# A nanobody against a winged helix-turn-helix domain

The surface covered by this nanobody combines helical faces, loops and a strand, with many nonpolar side chains and some exposed backbone. It belongs to a winged helix-turn-helix domain-containing protein from Eubacteriales.

Target sequence: MTHHEFAVLAYLARHPGWVFSASQIYEAVWDRDGEHCGTAVASVISQIRRKLTPDTPKGGYIRTVLGSGYKFESVI

Starting nanobody: QVQLVESGGGLVQAGGSLRLSCAASGSVRDIIVAGWYRQAPGKQREVVATSTSGGSTNYADSVKGRFTISRDNDKNTVDLQMNNLKPEDTADYYCRALILGRSGRTDLYWGQGTQVTVSS

Folding the sequences together gives this model.
Amino acid sequence: MTHHEFAVLAYLARHPGWVFSASQIYEAVWDRDGEHCGTAVASVISQIRRKLTPDTPKGGYIRTVLGSGYKFESVI
Amino acid sequence: QVQLVESGGGLVQAGGSLRLSCAASGSVRDIIVAGWYRQAPGKQREVVATSTSGGSTNYADSVKGRFTISRDNDKNTVDLQMNNLKPEDTADYYCRALILGRSGRTDLYWGQGTQVTVSS
């Protein structure tokens, strides 16, 4: 698991159930302006899902909230 | 509550082997990600190896082919087999894990560390 993958996972997992936008995640983990960050964050989220729960089509611990962002779900 | 306890460190001659073990004690439902880190005197702490619940592993370039991370989900342990040790591997070794407890709480833990010294 890469540095950014672990950092995104840890960020979400510290606030289970909270929905974070792609820009919030990017700014928290990359420590920069989150403009045009959606592809970078989505790519990292995809890698995390594949590495944690490769057999789960809905992403396991990390859930997408359509139109809002991503959350960590401790109950699966 | 959950604790990480490292063991297996010590003094070994160059070319030798050690096996480090990290035991997650307490009410553990899942070890989501675990890893071994090391810190040599005067240096920053660096990642050595990581293991995910999905079976993905990753190694620092300096240890590839010599070190192997493995996990036992029945015992809640994460081990680091270190072969062909070099003086440059001398460091404090730390276990780190993101753990889902049986209460549903998820937290990031560090162990206390175990010292590895490789003599020439």

Numbering is sequential along each chain. At the start, the binder's CDR1 lies against target Y61 and F72 and reaches F6, CDR2 meets M1, K51 and L52, and CDR3 runs from F6 across to S74.

All structures and outcomes here are a model's predictions, plausible but untested by experiment. Each round makes substitutions in the binder and is compared with the reference, the best design so far.

## The loops around A13, L52 and S74

Round 1 makes T106G, and predicted affinity rises. Binder T106 rested against target F72; the glycine instead forms a backbone-to-backbone hydrogen bond with target A13. Binder L98 gains contact with F6 and A10, and L100 with F72, although hydrogen bonds to target K51 and S74 are lost. Removing the side chain probably lets CDR3 settle closer. This design becomes the reference.

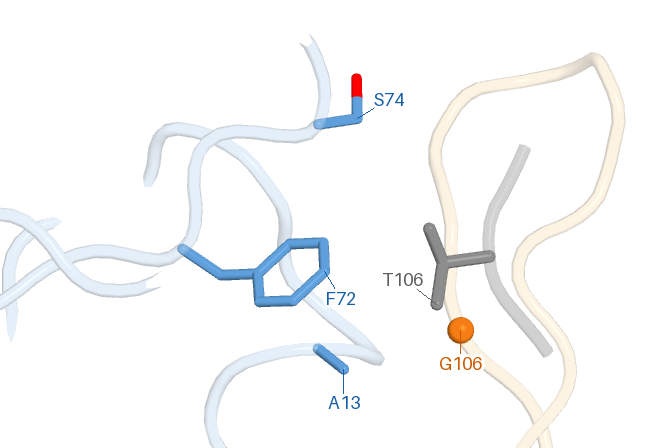
T106G near target A13, F72 and S74, with the old side chain gray, the new one orange and target residues blue. These views use one predicted model apiece and draw its polar contacts as dashes; the text goes by what most predictions agree on, which may be fewer bonds.

With S53E in round 2, computed binding goes down sharply. The serine donated a hydrogen bond to the backbone of target L52, which a charged glutamate cannot do. The glutamate forms a salt bridge with target R14, but in a different binding pose, so this attractive pairing comes at the expense of the earlier arrangement. S53 stays.

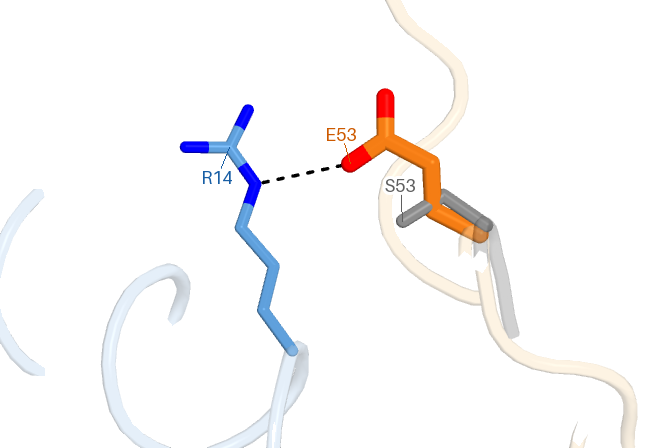
S53E and target R14, with the old binder laid onto the new pose.

Round 3 brings R29Q+I32L, and the modelled interface improves. Binder R29 only grazed target S74, whereas the glutamine hydrogen-bonds to its backbone. Leucine at 32 keeps the isoleucine's contacts with target Y61 and F72 but drops L52, and binder G54 regains its backbone bond with K51. Either substitution could be responsible, and both enter the reference.

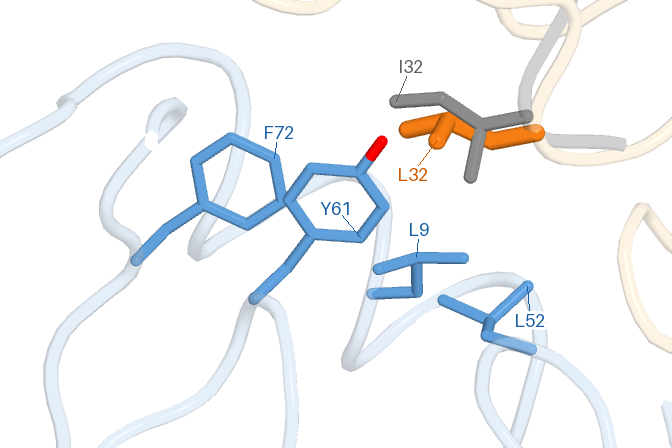
I32L among target L9, L52, Y61 and F72.

## The helix carrying F6 and its surroundings

In round 4, T50W+G106T, predicted affinity falls steeply. Tryptophan reaches target F6, where binder T50 had only brushed M1. Threonine at 106 touches target A13 without the backbone bond, and the contacts of binder L98 with A10 and L100 with F72 disappear. Undoing round 1 plausibly explains part of the loss, and neither substitution is kept.

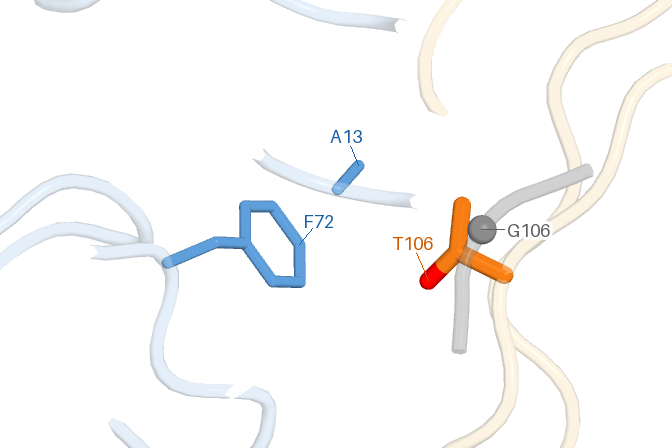
G106T beside target A13 and F72.

Round 5 tests V33F+L108F: predicted affinity is far lower. Binder V33 lay against target M1 and F6, and L108 also touched F6. The model cannot place the variant reliably, so its contacts are unknown. Two added rings may crowd F6, and the reference stands.

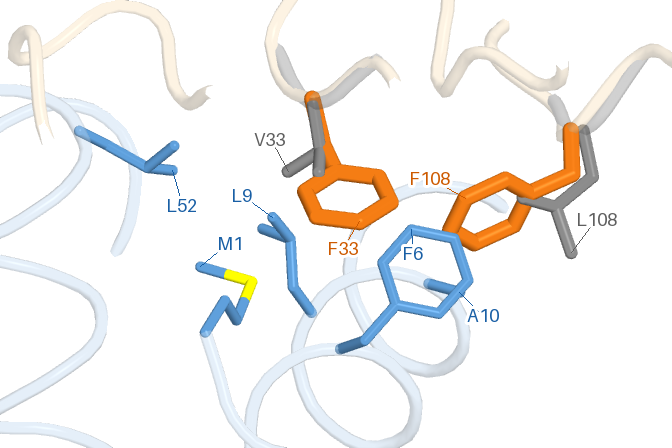
V33F+L108F near target M1, F6, L9, A10 and L52, with the variant laid onto the earlier design's pose.

## Backbone contacts at K51, L52 and A13

The modelled interface deteriorates severely with G54D+G106R in round 6. Both glycines made backbone-to-backbone hydrogen bonds, binder G54 with target K51 and L52, and G106 with A13. No dependable pose emerges. Such close approaches may leave little room for charged side chains, and both glycines are retained.

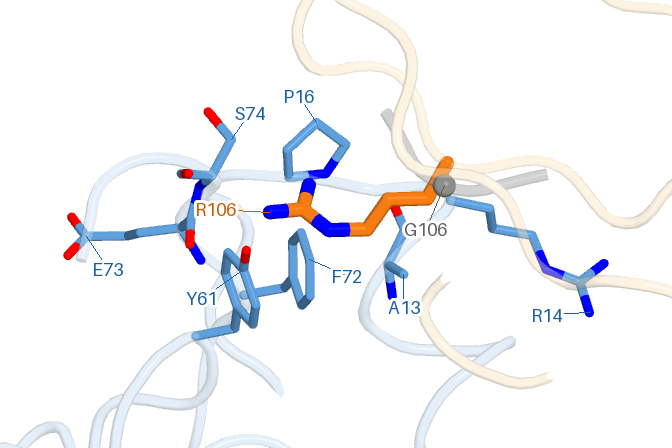
G106R near target A13, R14, P16, Y61, F72, E73 and S74, with the variant laid onto the earlier design's pose.

Round 7 introduces T52W+G106E, and computed binding goes far down. Binder T52 hydrogen-bonded to the backbone of target K51; tryptophan instead spreads over E5, F6, L9, I48, K51 and L52. Glutamate at 106 exchanges the A13 bond for one with S74 and touches Y61 and F72. The pose shifts, and binder Q29 and D30 lose their hydrogen bonds. The added contacts apparently cannot compensate, and the pair is discarded.

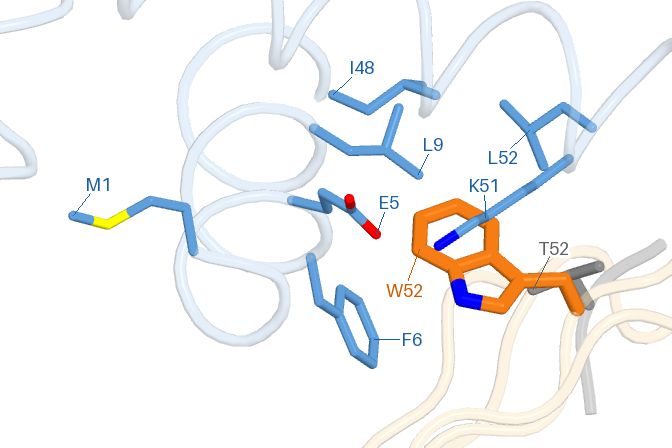
T52W among target M1, E5, F6, L9, I48, K51 and L52.

## The nonpolar patches at F6 and F72

For V33F+L100W, round 8, predicted affinity decreases greatly. Binder V33 touched target M1 and F6, while L100 fitted against Y61, F72 and S74. The variant's placement is too uncertain to read. Both failed designs carrying V33F suggest that phenylalanine is too large there, but neither isolates it. The reference is unchanged.

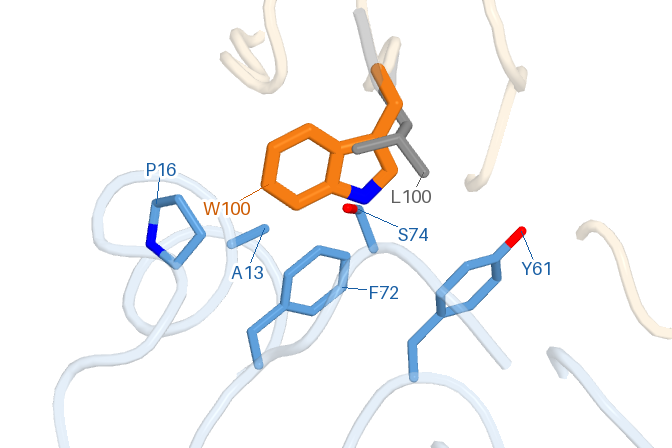
L100W near target A13, P16, Y61, F72 and S74, with the variant laid onto the earlier design's pose.

Round 9 combines L98P+L108M, and predicted affinity is much lower. Binder L98 covered target F6, L9 and A10, with L108 also on F6. Again the model finds no trustworthy pose. Proline removes a backbone hydrogen-bond donor and constrains the chain, so it may distort CDR3, though methionine could contribute. Both leucines stay.

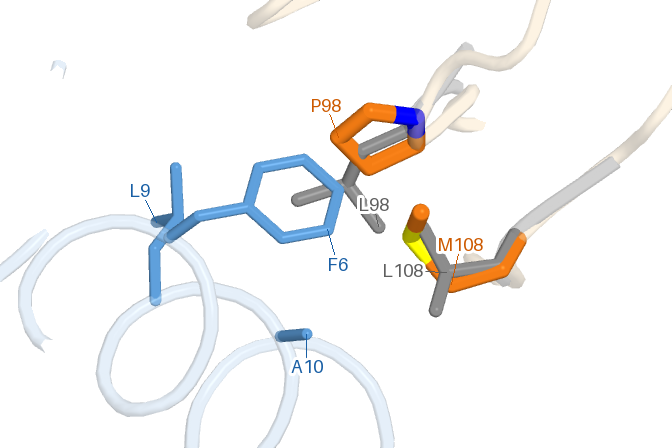
L98P+L108M near target F6, L9 and A10, with the variant laid onto the earlier design's pose.

## CDR2 at L52 and CDR3 at F6

G54W stands alone in round 10, and computed binding goes down. Tryptophan keeps a hydrogen bond to the backbone of target L52 and lies along L52, T53, P54 and T56. However, the glycine's bond with K51 goes, as does the bond from binder S53 to L52. Close backbone pairing seems worth more here than extra covered surface, so G54 remains.

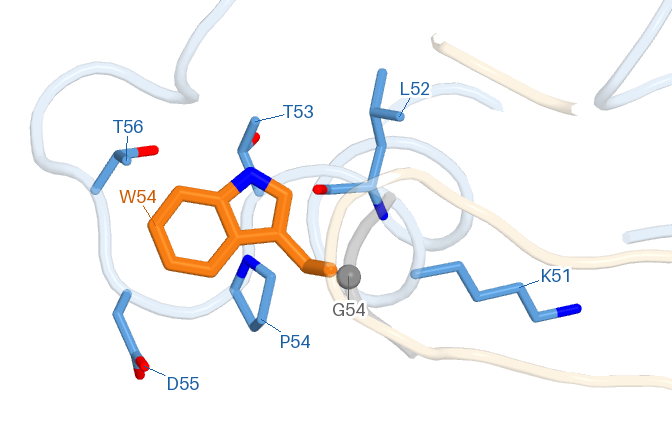
G54W beside target K51, L52, T53, P54, D55 and T56.

Predicted affinity decreases in round 11, with R96Q+L98S. Glutamine touches target F6 as the arginine did. Serine, however, scarcely reaches F6 and L9, where leucine covered both of them and A10. Losing this nonpolar cover is the likelier cause, even though binder L32 gains contact with L9. Neither substitution is carried forward.

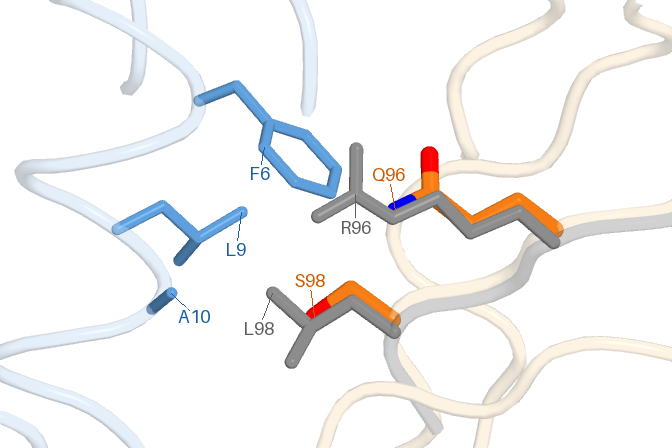
L98S and R96Q near target F6, L9 and A10.

Round 12 makes S53R+N58D, and predicted affinity increases. Arginine preserves the serine's hydrogen bond to the backbone of target L52 and adds contact with L52 and Y61, as its long side chain allows. Aspartate at 58 bonds to the backbone of target M1, just as asparagine did. The contacts point toward R53, but its share is not isolated. Both join the reference.

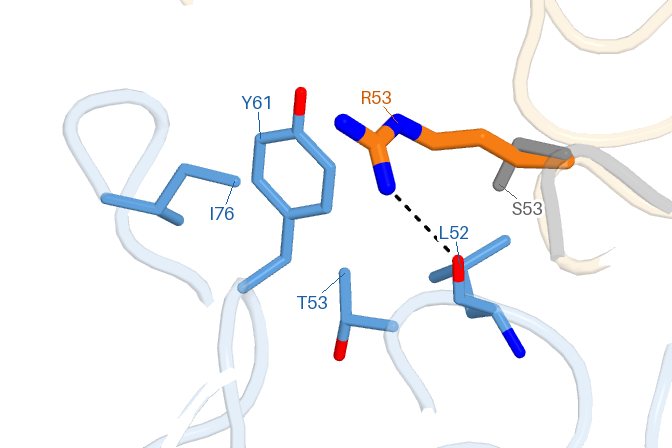
S53R among target L52, T53, Y61 and I76.

After V33L+T52F in round 13, the modelled interface deteriorates. Leucine at 33 touches target M1 and F6, like valine. Phenylalanine at 52 still meets M1 and K51 but has no hydroxyl for the threonine's bond to the K51 backbone. Binder S56 also loses K51, and L98 loses A10. As in round 7, an aromatic residue may be a poor exchange for T52, and the pair is dropped.

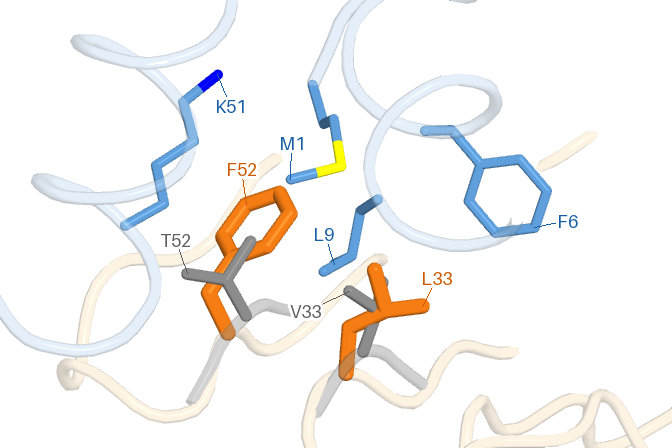
V33L+T52F near target M1, F6, L9 and K51.

## Around Y61 and F72

Round 14 tries G106W, and predicted affinity falls a long way. Tryptophan contacts target A13 and F72, but the glycine's backbone bond with A13 is gone. The pose shifts, breaking the bonds from binder Q29 to S74 and D30 to Y61. This single substitution suggests that bulk at 106 disturbs even CDR1, so G106 stays.

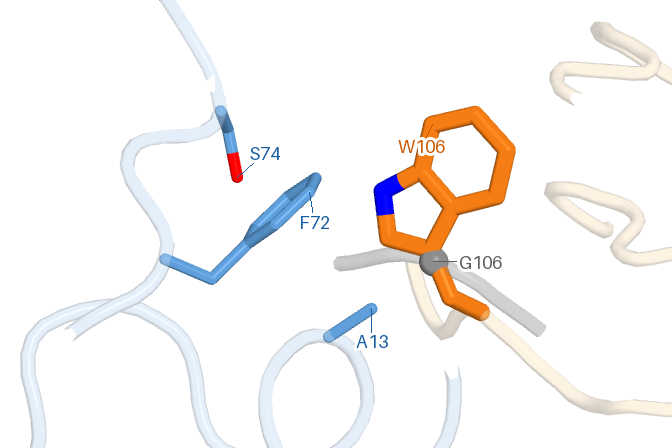
G106W beside target A13, F72 and S74.

With L32V+S56R in round 15, computed binding goes down heavily. In the current reference, binder L32 touches target L52, Y61 and F72; the shorter valine misses F72. Arginine at 56 keeps the serine's contact with target K51 but brings two positive charges together. Binder Q29 and R53 also lose their hydrogen bonds. Poorer filling and repulsion may both contribute, and the reference holds.

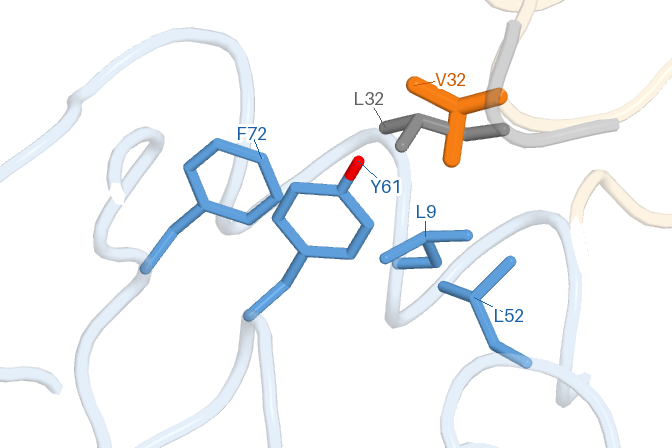
L32V among target L9, L52, Y61 and F72.

Round 16 pairs L32H+G54N, and predicted affinity is far lower. Histidine contacts and hydrogen-bonds to target Y61 but gives up L52 and F72. Asparagine touches target K51 without the glycine's backbone bonds. The pose shifts, and binder Q29, D30 and T52 lose hydrogen bonds. The polar replacements appear to unsettle both loops, and neither is kept.

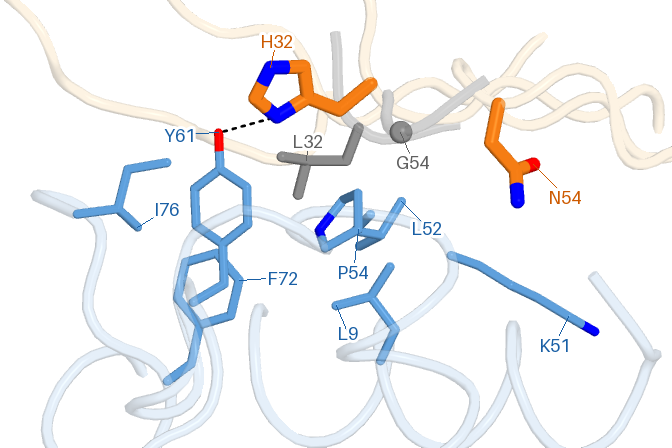
L32H+G54N near target L9, K51, L52, P54, Y61, F72 and I76.

## What this surface asks of a binder

The best design is the reference from round 12, carrying R29Q+I32L+S53R+N58D+T106G. Its predicted affinity is far higher than that of the starting nanobody, and the model is confident of its interface.

Final sequence: QVQLVESGGGLVQAGGSLRLSCAASGSVQDILVAGWYRQAPGKQREVVATSTRGGSTDYADSVKGRFTISRDNDKNTVDLQMNNLKPEDTADYYCRALILGRSGRGDLYWGQGTQVTVSS

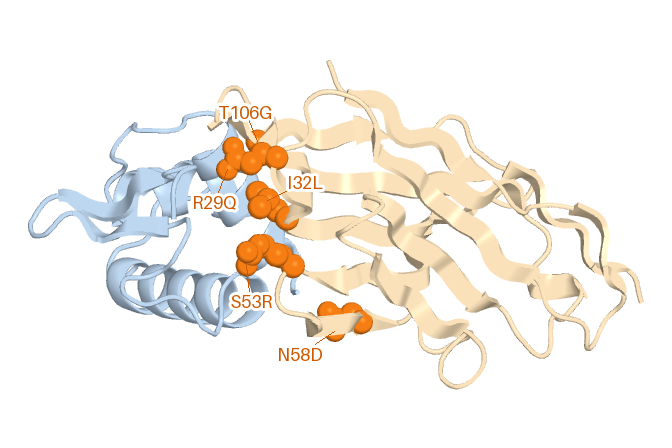
The whole final complex, with the target pale blue, the binder pale orange and the side chains that differ from the start as orange spheres.

The predictions favor medium-sized aliphatic side chains on the target's nonpolar patches. Binder V33, L98 and L108 surround target F6, while L32 and L100 cover Y61 and F72. Most of these positions were changed only in pairs, so their individual preferences are tentative.

They also favor hydrogen bonds to the target's exposed backbone. The clearest preferences are glycine at binder 106, against target A13, and at 54, against K51 and L52. Around these, the best design uses a small hydroxyl side chain at 52, a long hydrogen-bond donor at 53, and polar residues at 29 and 58. Binder D30 adds a bond to target Y61.

The predictions argue against bulk at either glycine and against glutamate at 53. With less certainty, they disfavor aromatic rings at 33 and 52, shorter or polar replacements for L32 and L98, proline at 98, and positive charge beside target K51. On this surface, a larger side chain is expected to help only if the backbone hydrogen bonds around it survive.